Biochemist: The target is a toxin of the RelE/ParE family, from a type II toxin-antitoxin system, and the binder is a nanobody.

Target sequence: MRIFKNAWFERFARKQKIRDEMLREAVRRAERGLIDADLGGGVIKQRVARPGQGRAGGYRTLILYCQRHRAFFVYGFAKNQQANISDEEEAAFKKAARHVLKLTDEQLYALILKGQFSEVEHDGETVS

Starting nanobody: EVQLVESGGGLVQAGGSLRLSCVASGITIEYAFLAWYRQPPGNERDWVATIFGDNTEYADSVKGRFTVSRDNAKNTLYLQMNSLEPEDTATYYCWDIFNFIWGQGTLVTVSS

Structure prediction before any mutation:
Amino acid sequence: MRIFKNAWFERFARKQKIRDEMLREAVRRAERGLIDADLGGGVIKQRVARPGQGRAGGYRTLILYCQRHRAFFVYGFAKNQQANISDEEEAAFKKAARHVLKLTDEQLYALILKGQFSEVEHDGETVS
Amino acid sequence: EVQLVESGGGLVQAGGSLRLSCVASGITIEYAFLAWYRQPPGNERDWVATIFGDNTEYADSVKGRFTVSRDNAKNTLYLQMNSLEPEDTATYYCWDIFNFIWGQGTLVTVSS
Repeated sequence: MRIFKNAWFERFARKQKIRDEMLREAVRRAERGLIDADLGGGVIKQRVARPGQGRAGGYRTLILYCQRHRAFFVYGFAKNQQANISDEEEAAFKKAARHVLKLTDEQLYALILKGQFSEVEHDGETVS
Repeated sequence: EVQLVESGGGLVQAGGSLRLSCVASGITIEYAFLAWYRQPPGNERDWVATIFGDNTEYADSVKGRFTVSRDNAKNTLYLQMNSLEPEDTATYYCWDIFNFIWGQGTLVTVSS
């Protein structure tokens, strides 16, 4: 499983001090079938917990998700800042998923070089 | 900051053509995931077209009549609208999906 952030989420995570470990944990739950909301079309909603606060006190994230392949964090918000995304926004993320989840390794690498995505480091390497 | 500004809307007769522009700042449009939406008077916003990399998609209602393109040097997204019909009357918005940024919209009125 490879995990990515788009440029927007990279800035959001930096501002909110969301560490890569928290993103890996959210994806591990999804890989176990523990998905907070499956919107269909390769789009899931997943809570990202802060250390010591649990999922209820953390962030809601949108992930373009293909099980056992790739996960792309593309949007997020704190529960008290936003209730939900609109139907138009949800439909747009489903369209994005159709294209992003089909990127070849070469296409994805080019987008990473241009700063559109960044890769989250592998499990077990973050806190040492 | 990221901003999107639409222009090029106006009044046009049925069968006519119009080109809308969406100028972006704070992002590189070449690598952005962008869409055109429209909101007919008194109705919900409807998807029109999407562009990402070399991939384009169109709503069935505009396929063959509308073409999305971009000019990377001007950081501008275009919507070329041909064979316009009164049903195409709407406020047209560009949207950067990954930055969650909508433009202000530009009004297109197609008279019969």

Where is the site?

Structural biologist: Mainly along the target helix running through E88 to V100, with neighbouring strands, loops and helices. Numbering is sequential along each chain. All structures and binding changes here are computed predictions rather than experimental observations.

Biochemist: Is the I97K mutant a weaker or stronger partner than the starting design?

Structural biologist: Far weaker, the prediction says. Binder I97, in CDR3, rests on target A92 and F93. Lysine probably brings an uncompensated charge into that nonpolar patch, though no reliable complex emerges to show it.

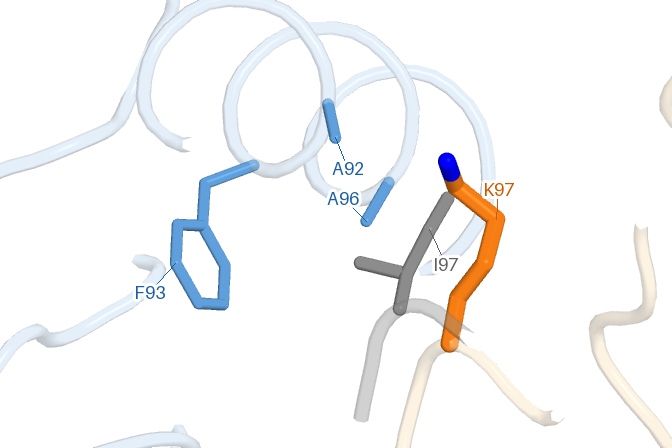
I97K beside target A92, F93 and A96, with the old side chain gray, the new one orange and target residues blue. The close-ups each come from a single predicted structure, whose polar contacts are dashed; the text goes by what most predictions agree on, which may be fewer bonds.

Biochemist: Does N55G/F98W/N99M compromise binding?

Structural biologist: Yes, predicted binding falls. Originally, binder N55 touches target H99, F98 nestles among target residues including L64, V74 and F93, and N99 hydrogen-bonds to target R11. Tryptophan may be too bulky, and methionine cannot keep that bond, but the mutant's placement is uncertain.

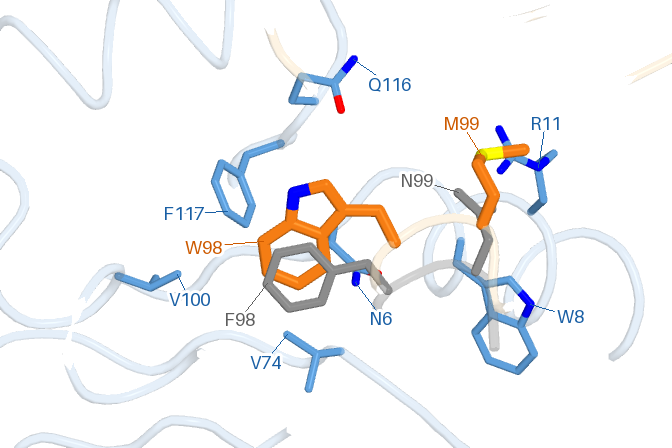
F98W and N99M near target R11, V74 and V100.

Biochemist: Suppose I claim Y31K/F52H/F100Y binds better. Do you agree?

Structural biologist: I disagree; it is predicted to bind far worse. Binder Y31 lies against target L111, K114 and Q116, F52 against target H99 and V100, and F100 against target Y75, E89 and F93. All become more polar, and lysine might repel K114, but no dependable structure sorts out the causes.

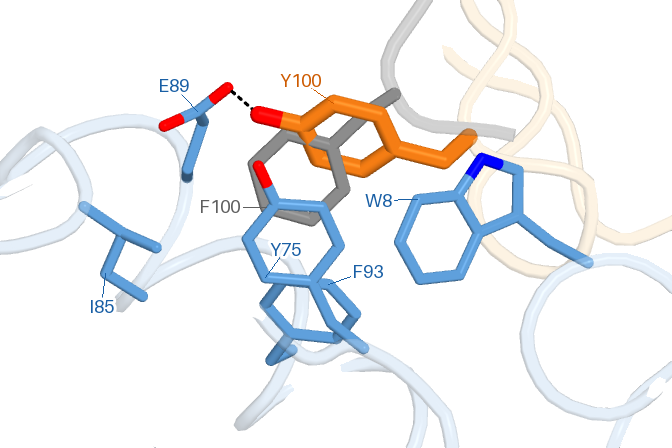
F100Y near target Y75, E89 and F93.

Biochemist: After F52S, does the nanobody bind more or less avidly?

Structural biologist: Less avidly, as modelled. Serine presumably cannot cover target H99 and V100 as this CDR2 ring does, although the new arrangement is unresolved.

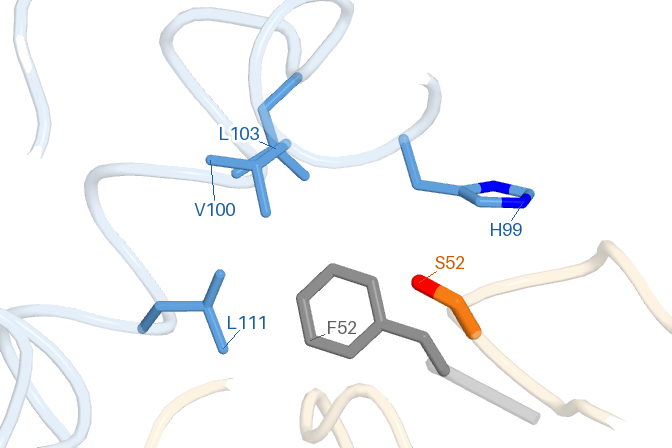
F52S near target H99, V100 and L103.

Biochemist: Is Y31M/N99I a weaker or stronger partner?

Structural biologist: Much weaker by prediction, with no trustworthy bound structure. It removes both the ring against target L111 and K114 and the amide bonded to target R11; either could matter.

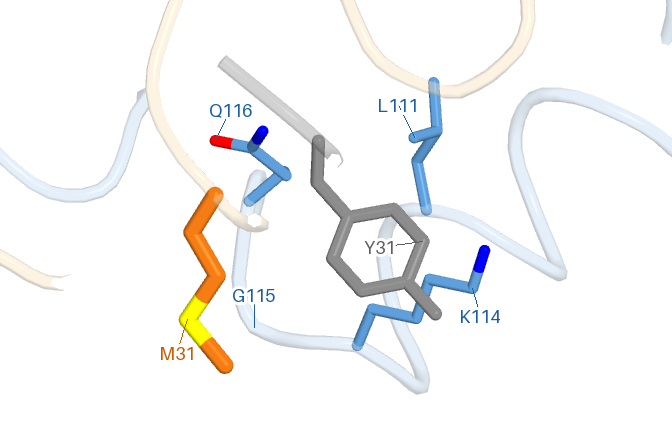
Y31M near target L111, K114 and Q116.

Biochemist: Does Y31R/F100L compromise binding?

Structural biologist: Yes, it is expected to. Leucine keeps the contacts with target Y75, E89 and F93, but arginine leaves target L111 and only grazes K114 and Q116, perhaps through charge repulsion. Binder N99 also loses its hydrogen bond to target R11.

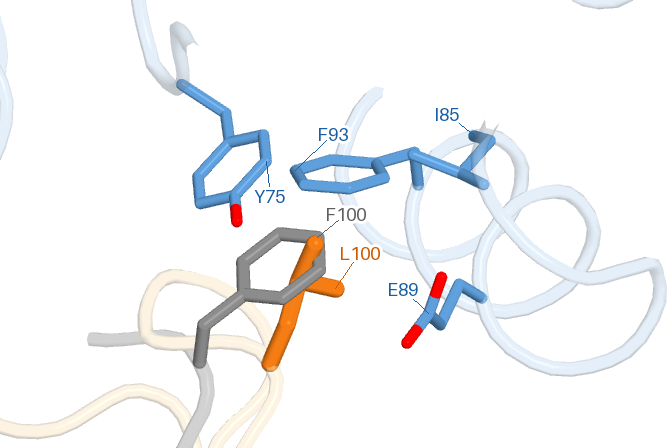
F100L near target Y75, E89 and F93.

Biochemist: Claim: E57D makes a better binder. Agree or disagree?

Structural biologist: Disagree; computed binding is about equal. The shorter aspartate keeps the salt bridge to target R98 while losing the hydrogen bond and packing with target H99, which suggests those contacts are dispensable. E57 stays.

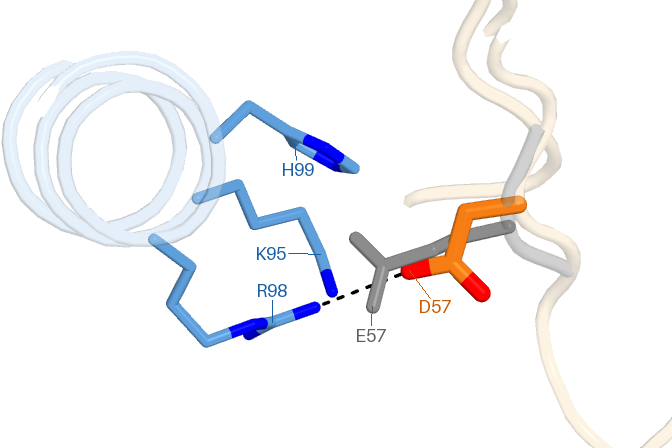
E57D near target R98 and H99.

Biochemist: With F98S/N99V, is binding more or less avid?

Structural biologist: Far less, according to the prediction, which cannot place this mutant confidently. Serine would probably leave the hydrophobic pocket around target L64, V74 and F93 unfilled, and valine's side chain cannot hydrogen-bond to target R11.

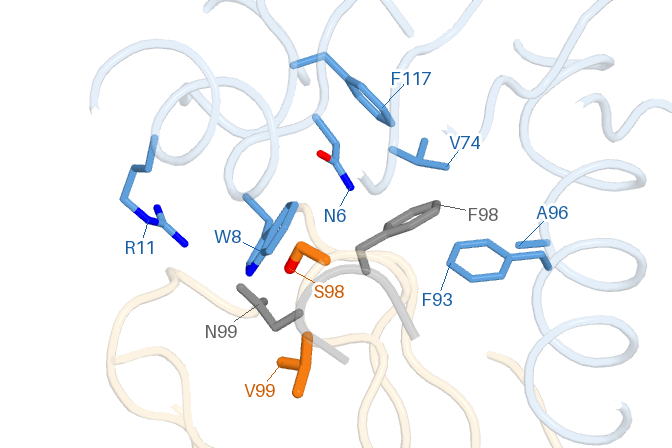
F98S and N99V near target R11, V74 and F93.

Biochemist: Does Y31L/F33L/F52L make a weaker or stronger partner?

Structural biologist: Neither, as computed. Binder L31 still meets target L111 and K114, L33 keeps target A96 but loses H99, and L52 adds target L103 to H99 and V100. Nonpolar bulk seems able to substitute for these rings. The starting nanobody remains the best design so far.

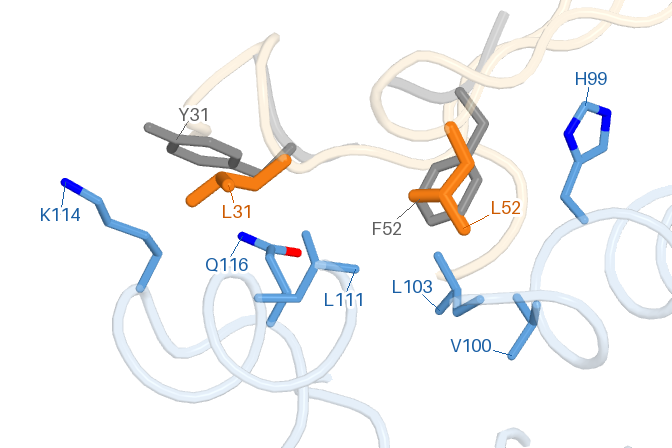
F52L and Y31L near target H99, V100, L111 and K114.

Biochemist: Does F100D compromise binding?

Structural biologist: Yes, severely, in the prediction. No convincing complex forms, but aspartate would remove the ring from target Y75 and F93 and probably put negative charge beside target E89.

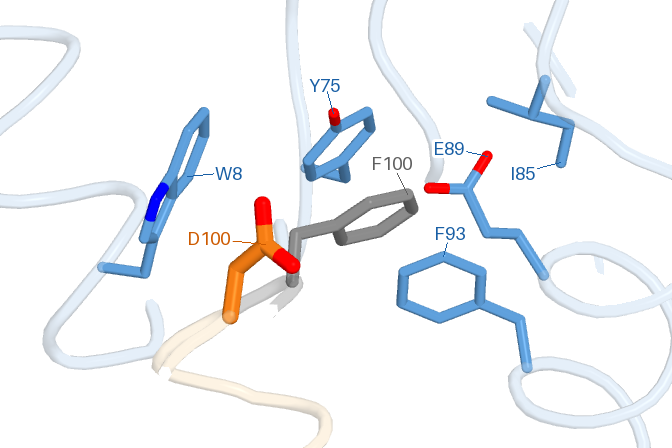
F100D near target Y75, E89 and F93.

Biochemist: Would you agree that Y31T/A32Q/F33S binds better?

Structural biologist: No; modelled binding is far worse, and the geometry uncertain. CDR1 gives up the Y31 ring on target L111 and the F33 ring on target A96 and H99, while A32, which only brushes target Q116, grows larger. Lost packing is a plausible cause.

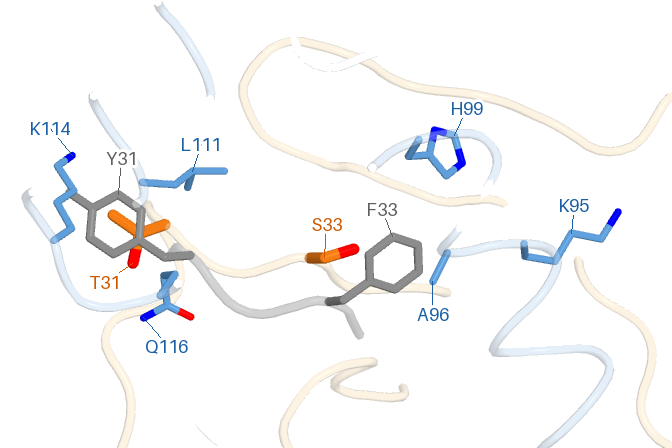
Y31T and F33S near target A96, H99 and L111.

Biochemist: After Y31E/A32S/G53L, does it bind more or less avidly?

Structural biologist: More avidly, the prediction suggests. Binder E31 keeps contact with target L111 and K114, its charge suiting the lysine. S32 still skims target Q116, and L53 just reaches target L103 and Q107, where glycine makes no steady contact. Binder E30 gains a salt bridge to K114, and binder T28 a backbone hydrogen bond to Q116. The replacements share the credit and are all carried forward.

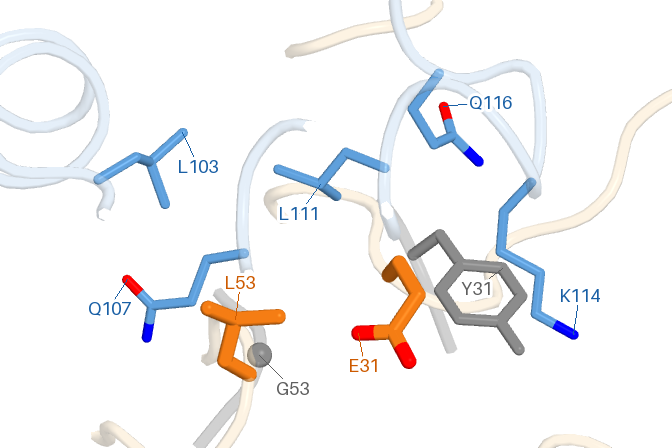
Y31E and G53L near target L103, Q107, L111 and K114.

Biochemist: On that background, is the F52S mutant weaker or stronger?

Structural biologist: Far weaker, as predicted. Here the ring lies on target H99, L103 and L111, whereas serine hardly reaches H99. The newly gained bonds from binder T28 and E30 disappear too.

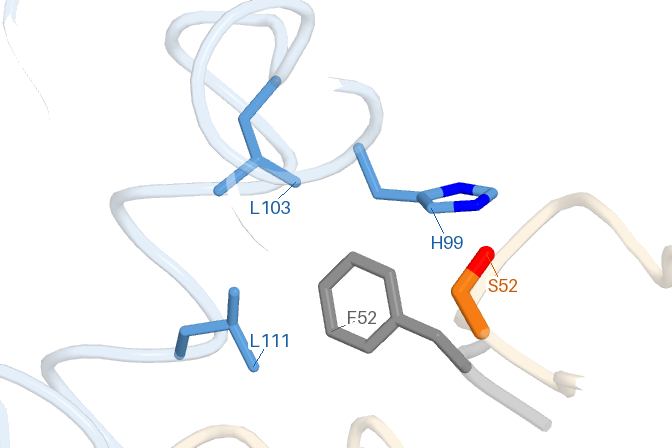
F52S near target H99, L103 and L111.

Biochemist: Does W95L compromise binding relative to the best design so far?

Structural biologist: No, it is a predicted improvement, and is kept. Tryptophan presses on target E89 and A92, while leucine merely grazes A92. Yet binder F100 now reaches target I85, and binder W102 reaches E89, so the smaller residue may let its neighbours settle closer.

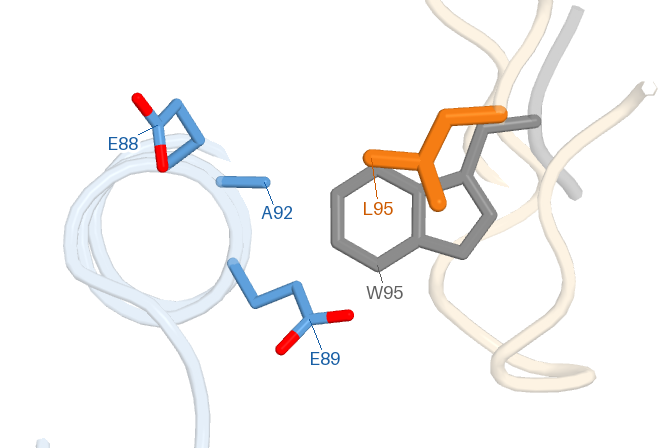
W95L near target E88, E89 and A92.

Biochemist: Claim: adding E30M/F33R/I97V improves binding. Agree or disagree?

Structural biologist: Disagree; expected binding is far worse, with no reliable placement. Methionine cannot keep the salt bridge to target K114, arginine replaces a ring beside positive target K95, and valine trims a side chain touching target A92 and F93. Any of these could contribute.

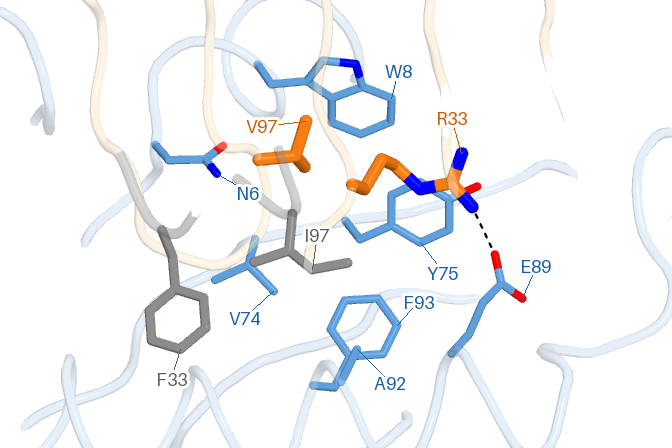
I97V and F33R with target E89, A92 and F93.

Biochemist: After E31N/F33L/L95M, is binding more or less avid?

Structural biologist: Less avid, as computed. Binder N31 still touches target K114 but lacks the complementary charge, L33 loses target K95, and M95, like leucine, scarcely meets target A92. Binder I97 and F100 also slip off target F93 and I85 respectively, so the cost may be distributed.

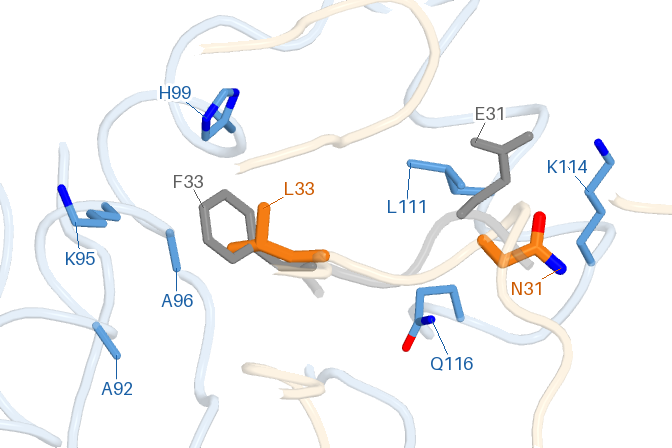
F33L and E31N near target K95, A96, H99 and K114.

Biochemist: Is F52S/F100R a weaker or stronger partner than the best design so far?

Structural biologist: Stronger, by prediction, and both replacements are kept. Binder R100 loses target W8 but retains Y75, I85, E89 and F93, and hydrogen-bonds to the backbone of target N84. Its long stem can pack, and its charge may suit E89. Binder S52 gives up target V100 and L103 but hydrogen-bonds to H99. Since F52S alone lowers predicted binding on earlier backgrounds, its effect may depend on R100 or L95; F100R is never tried alone.

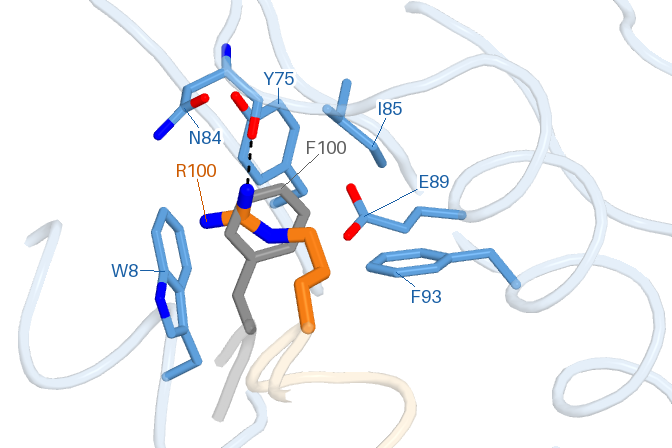
F100R near target Y75, N84, E89 and F93.

Biochemist: Which design is best overall?

Structural biologist: The one carrying Y31E/A32S/F52S/G53L/W95L/F100R, predicted to bind far better than the start.

Final sequence: EVQLVESGGGLVQAGGSLRLSCVASGITIEESFLAWYRQPPGNERDWVATISLDNTEYADSVKGRFTVSRDNAKNTLYLQMNSLEPEDTATYYCLDIFNRIWGQGTLVTVSS

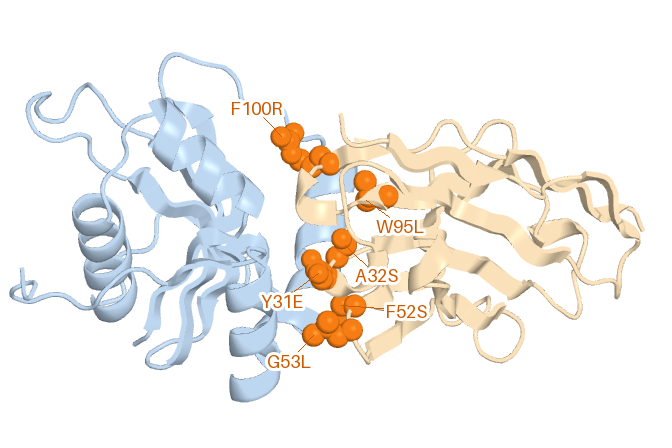
The final complex, with the target pale blue, the binder pale orange and side chains that differ from the start as orange spheres.

Biochemist: What does this target want from a binder?

Structural biologist: The predictions favor a hydrophobic centre: binder I97 on target A92 and F93, binder F98 in the pocket by target L64 and V74, and binder F33 against target H99 and V100. Around it, they favor an acid at binder 57 for target R98 and, less certainly, binder N99 for target R11 and binder E31 near target K114.

At binder 95, leucine is preferred to tryptophan. Position 100 suits a large side chain, phenylalanine or arginine, spanning target Y75 and F93. Position 52 generally favors nonpolar bulk, with serine succeeding only alongside L95 and R100. The predictions argue against lysine at 97 and aspartate at 100 and, from combined replacements only, against positive charge at 31 or 33 and serine at 33 or 98.